# Shaping a helical minibinder against a Suppressor of forked domain

A tryptophan stands out on this target's binding surface, part of a hydrophobic stretch of helices edged with charged side chains. The target is a metazoan Suppressor of forked domain-containing protein, possibly just one domain of it, and the binder is a 77-residue minibinder with two helices.

Target sequence: MPRIWMDYCQFLTEQNKITRTRRTFDRSLRSLPLTQHKRIWPLYIKFLRLHNLPETTVRVYRRYIQLCPENSEEFVDYLISIDRLDEAAIKLAEIVNKESFFSKEGKSKFQLWYELCELIAKNPDKVTSLNVEAIIRGRIKRFTDMVGQLWCSLADYHIRAGRFERTIILKSKAVTL

Starting binder: GDDDDDDDDDRRRRRARRRRRLARALMRFLRLLEQQAELIEQILSSGGSNSGPLEEALEKVMEKVREAFEDLIEALS

Structure prediction before any mutation:
């Protein structure tokens, strides 16, 4: 019963018995079918983060997101918080390139790509495993599309305001990008 | 082989300088895009009231975005 395991693990967490609690979480995952693991993983990660066990937390996160890839952004945020920036960038790049991934935070593929580029640009000496040129070149059209969309939004605003001369100028600028 | 060690160090330094140059160009471009988006949002939320100075600032930022994009493309080559 996953509820019994969840209650026991929470009880052990409150008793501050780190090694025993880790073993009990691992036992629960071996004893329960995969369909029930998504109920255990969040508690296990919460426990590991509470006790500042980063190496174990990363290993558990990797197993968690294989089952629940929709939580990959949480893992990226955790990696950043423990200064494992190259690994964070690698995982974020995997998310950006996975067409089937949908952000729980409602982020578009462009927003995720923007965050990846920002991580790279802020940390050039720490983020070294990725082919940065390929990442930028692979999305360069989206840079120009985004700028064009912002120009078109401003032009639509001026249409609603009846300013046709300004609208013509703005639409021209959107096309030249 | 003293000369081999010096050549490897030079290659490492050149790769690091190129990486930092690319990072600077990328950072400037991203920051200018953010400024552009902020100005557009301010213009839209003002309802058009006294938006002239904001529109002038937007035009200047848009020119800088174009320049930063060209610099980024050059840094990629």
């Amino acid at each position: 019963m996953p509820r019994i395991w969840m209650d026991y693990c929470q009880f052990l967490t409150e008793q501050n018995k780190i090694t025993r609690t880790r073993r009990t979480f691992d036992r629960s995952l071996r004893s329960l079918p995969l369909t029930q693991h998504k109920r255990i993983w969040p508690l296990y990660i919460k426990f590991l983060r509470l006790h500042n066990l980063p190496e174990t937390t990363v290993r558990v996160y990797r197993r968690y997101i294989q089952l629940c890839p929709e939580n990959s952004e949480e893992f990226v945020d955790y990696l950043i918080s423990i200064d494992r920036l190259d690994e964070a960038a690698i995982k974020l790049a995997e998310i950006v390139n996975k067409e089937s991934f949908f952000s729980k935070e409602g982020k578009s593929k462009f927003q995720l790509w923007y965050e990846l580029c920002e991580l790279i640009a802020k940390n050039p000496d720490k983020v070294t495993s990725l082919n940065v040129e390929a990442i930028i070149r692979g999305r360069i059209k989206r840079f120009t599309d985004m700028v064009g969309q912002l120009w078109c939004s401003l032009a639509d605003y001026h249409i609603r305001a009846g300013r046709f001369e300004r609208t013509i100028i703005l639409k021209s600028k959107a096309v030249t990008l | 082989g003293d000369d081999d060690d010096d050549d490897d160090d030079d290659r490492r330094r050149r790769r690091a300088r190129r990486r930092r140059r690319l990072a600077r160009a990328l950072m400037r471009f991203l920051r200018l895009l953010e400024q552009q988006a902020e100005l557009i949002e301010q213009i839209l939320s003002s309802g058009g009231s006294n938006s002239g100075p904001l529109e002038e600032a937007l035009e200047k930022v848009m020119e800088k975005v174009r320049e930063a994009f060209e610099d980024l493309i050059e840094a990629l080559s």

All structures and binding effects here are computed, with no experimental measurement behind them. Each candidate is compared with the parent sequence, meaning the best design so far. Residues numbered above 100 belong to the target, and the others to the binder.

## The loop and the patch around I136

The first candidate combines G48D and S77T. Binder G48 makes a backbone hydrogen bond to target Y157, and S77 grazes R137. Predicted affinity is essentially unchanged, so the parent sequence stays. Both contacts persist, as one might expect when a bond uses the backbone rather than the side chain.

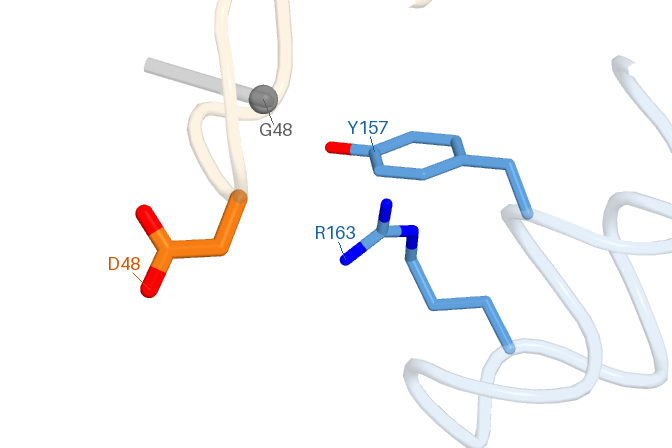
G48D near target Y157 and R163, with the old side chain gray, the new one orange and target residues blue. Here and below, any dashes link polar atoms that lie close in one sampled model; the text follows the consensus of the predictions, so the two can differ.

Next come L22E and L72Y. Both leucines rest on I136, and L22 also meets V132 and E133. Predicted affinity decreases, and the model cannot place this binder reliably. A carboxylate beside E133 and a bulky ring against I136 are both plausible culprits.

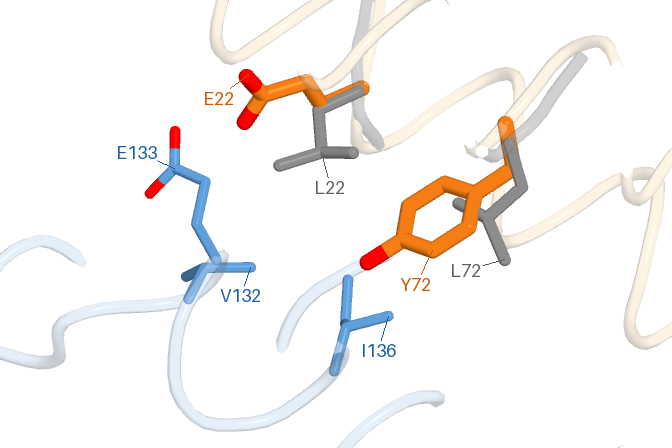
L22E and L72Y laid onto the earlier pose, beside target V132, E133 and I136.

R19V and Q36E replace an arginine lying against T128 and a glutamine that only brushes V147 and W151. The pair is predicted to boost binding greatly and becomes the parent sequence. V19 settles against P124 and V132, while E36 packs on V147 and W151 and hydrogen-bonds to that tryptophan. Valine probably suits its nonpolar neighbors, and glutamate can accept a bond from the indole NH, but their contributions cannot be separated.

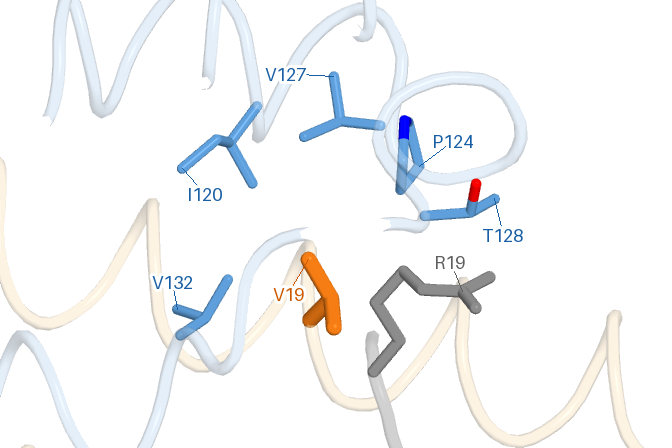
R19V among target I120, P124, V127, T128 and V132.

## The rim and the second helix

Now take R15H, R20E, E41D and L76E. R15 hydrogen-bonds to the backbone of V127, T128 and L130. R20 lies on A121 and P124, E41 on L150, and L76 on E133, I136 and R137. Together they are predicted to diminish binding. E20 keeps its packing and E76 forms a salt bridge with R137, but H15 loses the backbone bonds and D41 falls out of contact. The new ion pair may not repay those losses.

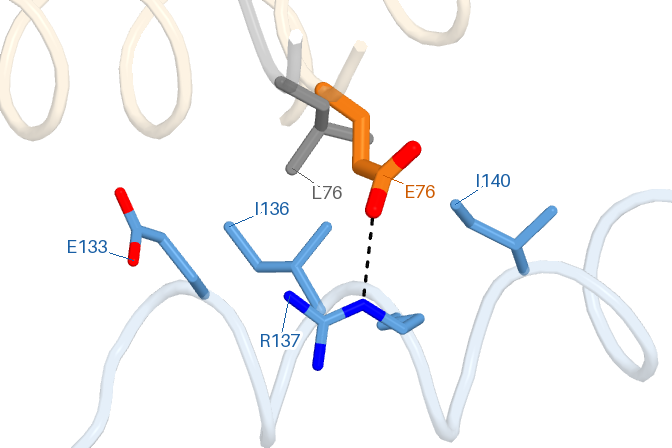
L76E with target E133, I136, R137 and I140.

Another candidate carries D3Q, S51E, M62A and F69L. D3 and S51 have no stable partner, M62 touches W151, L170 and K173, and F69 touches L177. Predicted affinity increases, and all four are carried forward. Q3 remains unengaged, A62 keeps W151 and L69 keeps L177. E51 gains a hydrogen bond to Y157 and a salt bridge with R163. Those may help, as may the smaller side chains, since L58 now reaches W151.

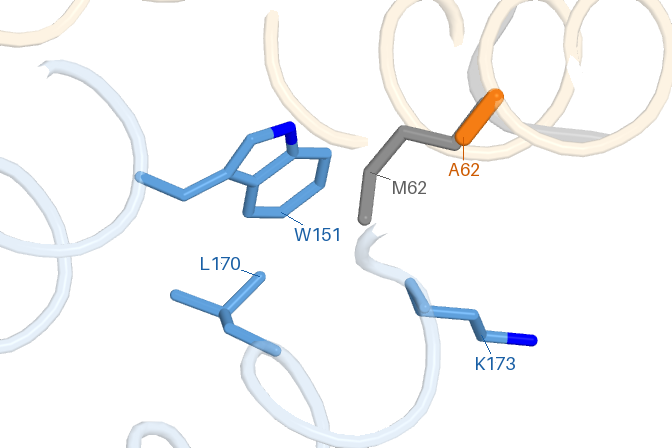
M62A beside target W151, L170 and K173.

## The aromatic middle and its flanks

A16I and L33A alter an alanine against P124 and D125 and a leucine spanning F110, F143 and V147. Here predicted affinity decreases. I16 keeps the same partners, whereas A33 reaches only F110, so an underfilled hydrophobic patch is the likelier cause.

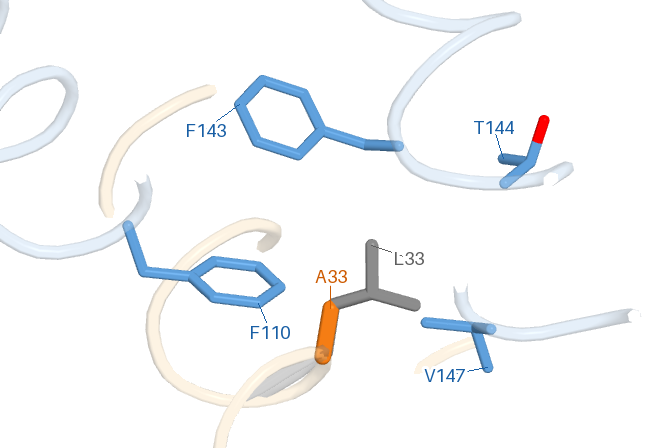
L33A with target F110, F143, T144 and V147.

E34D, E36I, E59W and R66H arrive together. E34 rests on F110 and E36 on V147 and W151, while E59 pairs with R166 and R66 bonds to the K173 backbone. Predicted affinity holds about level, and the parent sequence is kept. The binder shifts: D34 loses contact, I36 moves to L150, W59 covers R166, I169 and L170, and H66 hydrogen-bonds to W151. New contacts seem to offset lost ones.

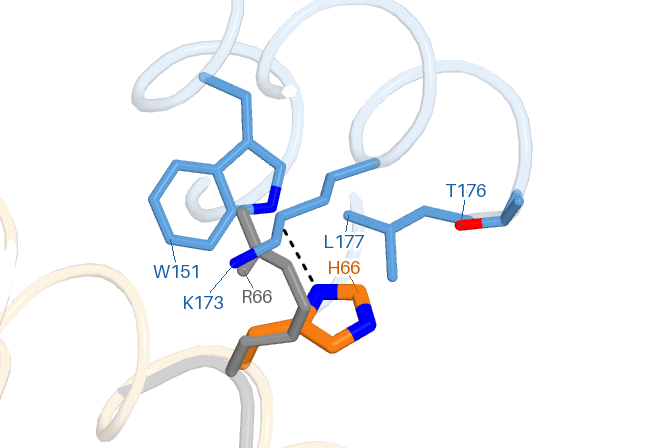
R66H with target W151, K173, T176 and L177, the old binder laid onto the new pose.

What about A23L, L33W and I40V? A23 sits against C117, I120 and A121, L33 against F110, F143 and V147, and I40 against L150, W151 and L154. This set is predicted to diminish binding severely. L23 loses I120, W33 trades F110 for M146, and V40 retains only L150. Positions 23 and 33 may be overfilled and 40 underfilled.

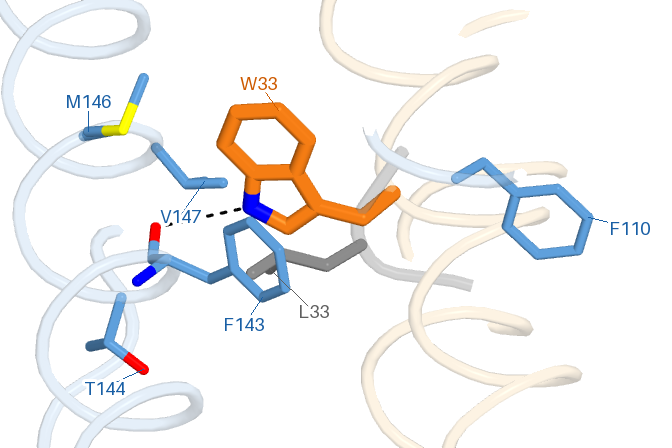
L33W among target F110, F143, T144, M146 and V147.

R15K, R24Y and E51H change the arginine bonded to the backbone around T128, another that skims A121, and the glutamate engaging Y157 and R163. The result is a decrease in predicted affinity. Y24 packs on A121 and H51 keeps Y157, but the R163 salt bridge goes and K15 merely grazes T128. Lysine probably cannot reproduce arginine's spread of hydrogen bonds.

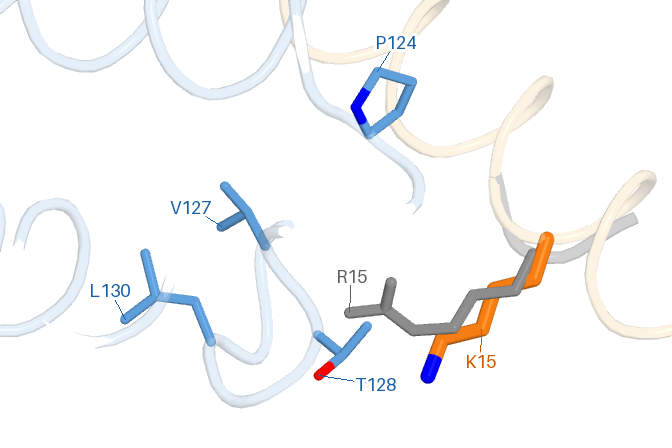
R15K near target P124, V127, T128 and L130.

## The helix bearing C117

A23H and E51D replace the alanine against C117, I120 and A121 and the glutamate at Y157 and R163. Predicted affinity decreases sharply, with no trustworthy binding pose. As with leucine, a larger residue at 23 may crowd the target helix, though the shorter reach of aspartate could also matter.

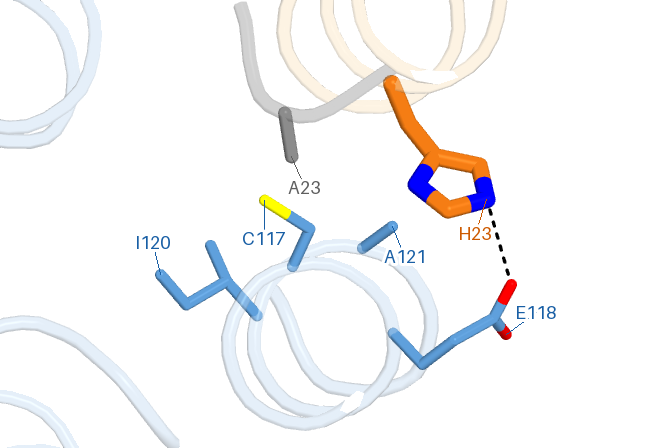
A23H facing target C117, E118, I120 and A121.

Then come R24P, L26P, E41P and L58W. R24 skims A121, L26 packs on W113, C117 and I136, E41 on L150, and L58 on W151. The combination is predicted to diminish binding drastically, and no dependable pose emerges. Proline cannot donate a helical backbone hydrogen bond, so three of them likely disrupt the first helix.

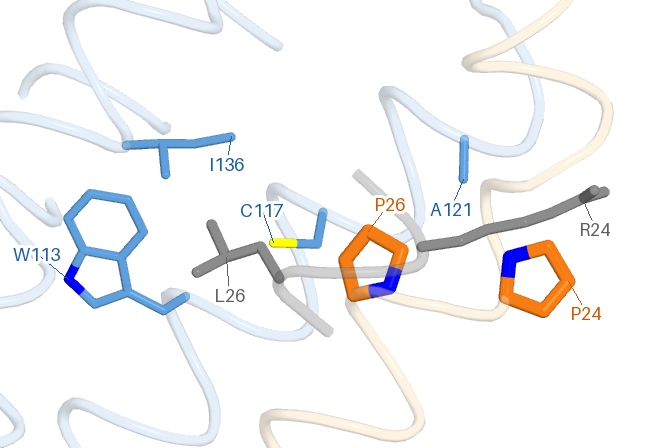
L26P and R24P laid onto the earlier pose, with target W113, C117, A121 and I136.

A16I returns alongside L22I and L26M. A16 touches P124 and D125, L22 touches V132, E133 and I136, and L26 touches W113, C117 and I136. Predicted affinity increases, making this the new parent sequence. I16 keeps its partners, I22 holds only I136, and M26 exchanges W113 for F143. Flexible methionine may fit the space between C117, I136 and F143 better. R15 loses bonds to V127 and T128, so these appear dispensable here.

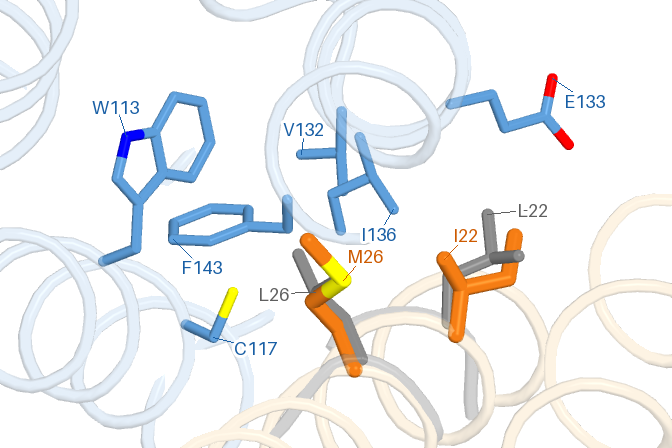
L26M and L22I with target W113, C117, V132, E133, I136 and F143.

M26I and E59Y substitute that methionine on C117, I136 and F143 and the glutamate contacting R166 and K173. A large decrease in predicted affinity follows. I26 misses F143, neighboring I22 loses I136, and Y59 swaps the salt bridge for packing on W151 and L170. Since tryptophan at 59 was tolerated in another combination, the stiff, branched isoleucine is the stronger suspect.

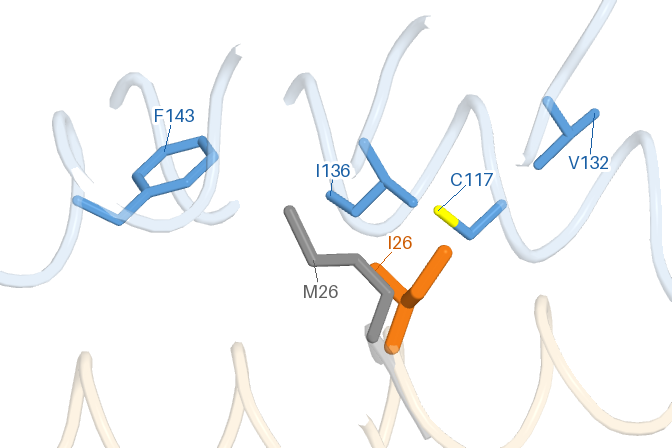
M26I with target C117, V132, I136 and F143.

## The outer edges

Consider E41R, E51L, E55L and I73E. E41 lies on L150, E51 engages Y157 and R163, E55 bonds to H158 and R166, and I73 brushes L177. Predicted affinity barely moves, so none is retained. R41 keeps L150, L51 only grazes H158 and R163, L55 packs on R166, and E73 loses contact. These salt bridges seem replaceable, which cautions against crediting E51 for the earlier gain.

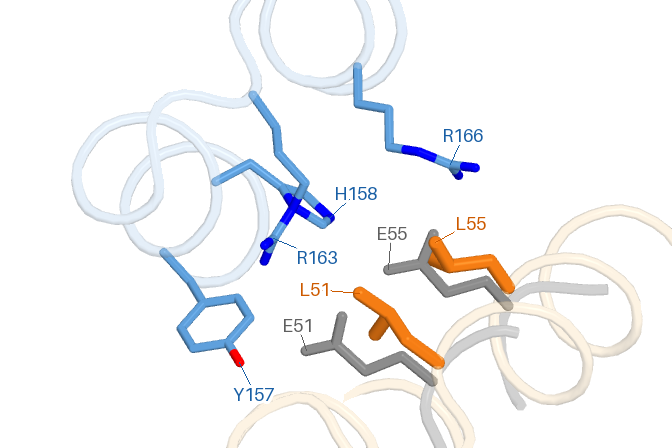
E51L and E55L near target Y157, H158, R163 and R166.

R18K and A37S affect an arginine paired with E133 but close to positive R137, and an alanine just touching V147 and L150. They leave predicted affinity much the same, and the parent sequence stands. K18 keeps the salt bridge without the like-charge contact, and S37 remains marginal.

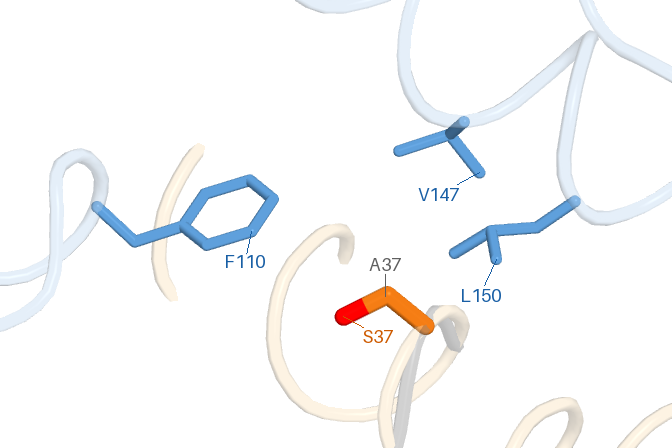
A37S near target F110, V147 and L150.

D4Y and E41R change an unengaged aspartate and the glutamate on L150. No real change in binding is predicted, and neither is kept. Y4 finds no partner and R41 still packs on L150, suggesting that chain length matters more than charge at 41.

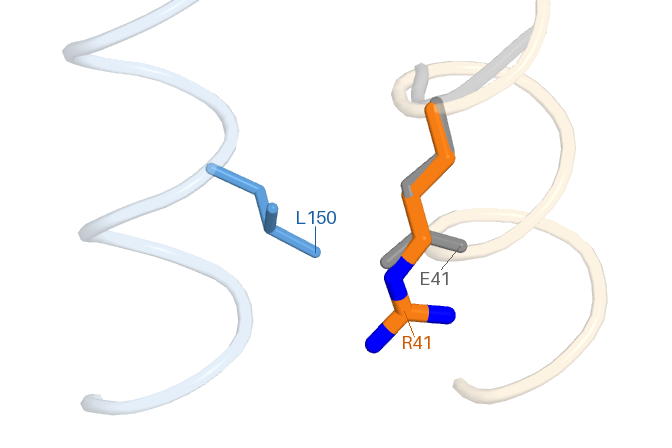
E41R against target L150.

## The whole interface

The best design carries D3Q, A16I, R19V, L22I, L26M, Q36E, S51E, M62A and F69L. It has a confidently modelled interface and far higher predicted affinity than the start.

Final binder: GDQDDDDDDDRRRRRIRRVRRIARAMMRFLRLLEQEAELIEQILSSGGSNEGPLEEALEKVAEKVREALEDLIEALS

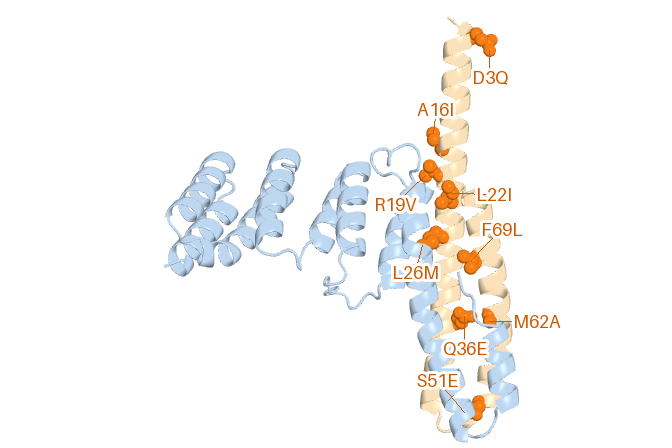
The final complex, target pale blue and binder pale orange, with side chains that differ from the start as orange spheres.

Because the substitutions came in groups, individual preferences remain inferences. The predictions favor a well-fitted hydrophobic stripe on the binder's first helix: valine at 19 against P124 and V132, an aliphatic residue at 22 on I136, alanine at 23 facing C117, methionine at 26 reaching F143, leucine at 33 between F110 and F143, and isoleucine at 40 on L150, W151 and L154. Target W151 is well served by glutamate at 36, with L58 and a small residue at 62 alongside. Acidic residues at 51, 55 and 59 complement R163 and R166 but appear negotiable.

The predictions disfavor bulk at 23, a much smaller or larger residue at 33, and prolines within the first helix, and they cast doubt on an acid at 22 and isoleucine at 26.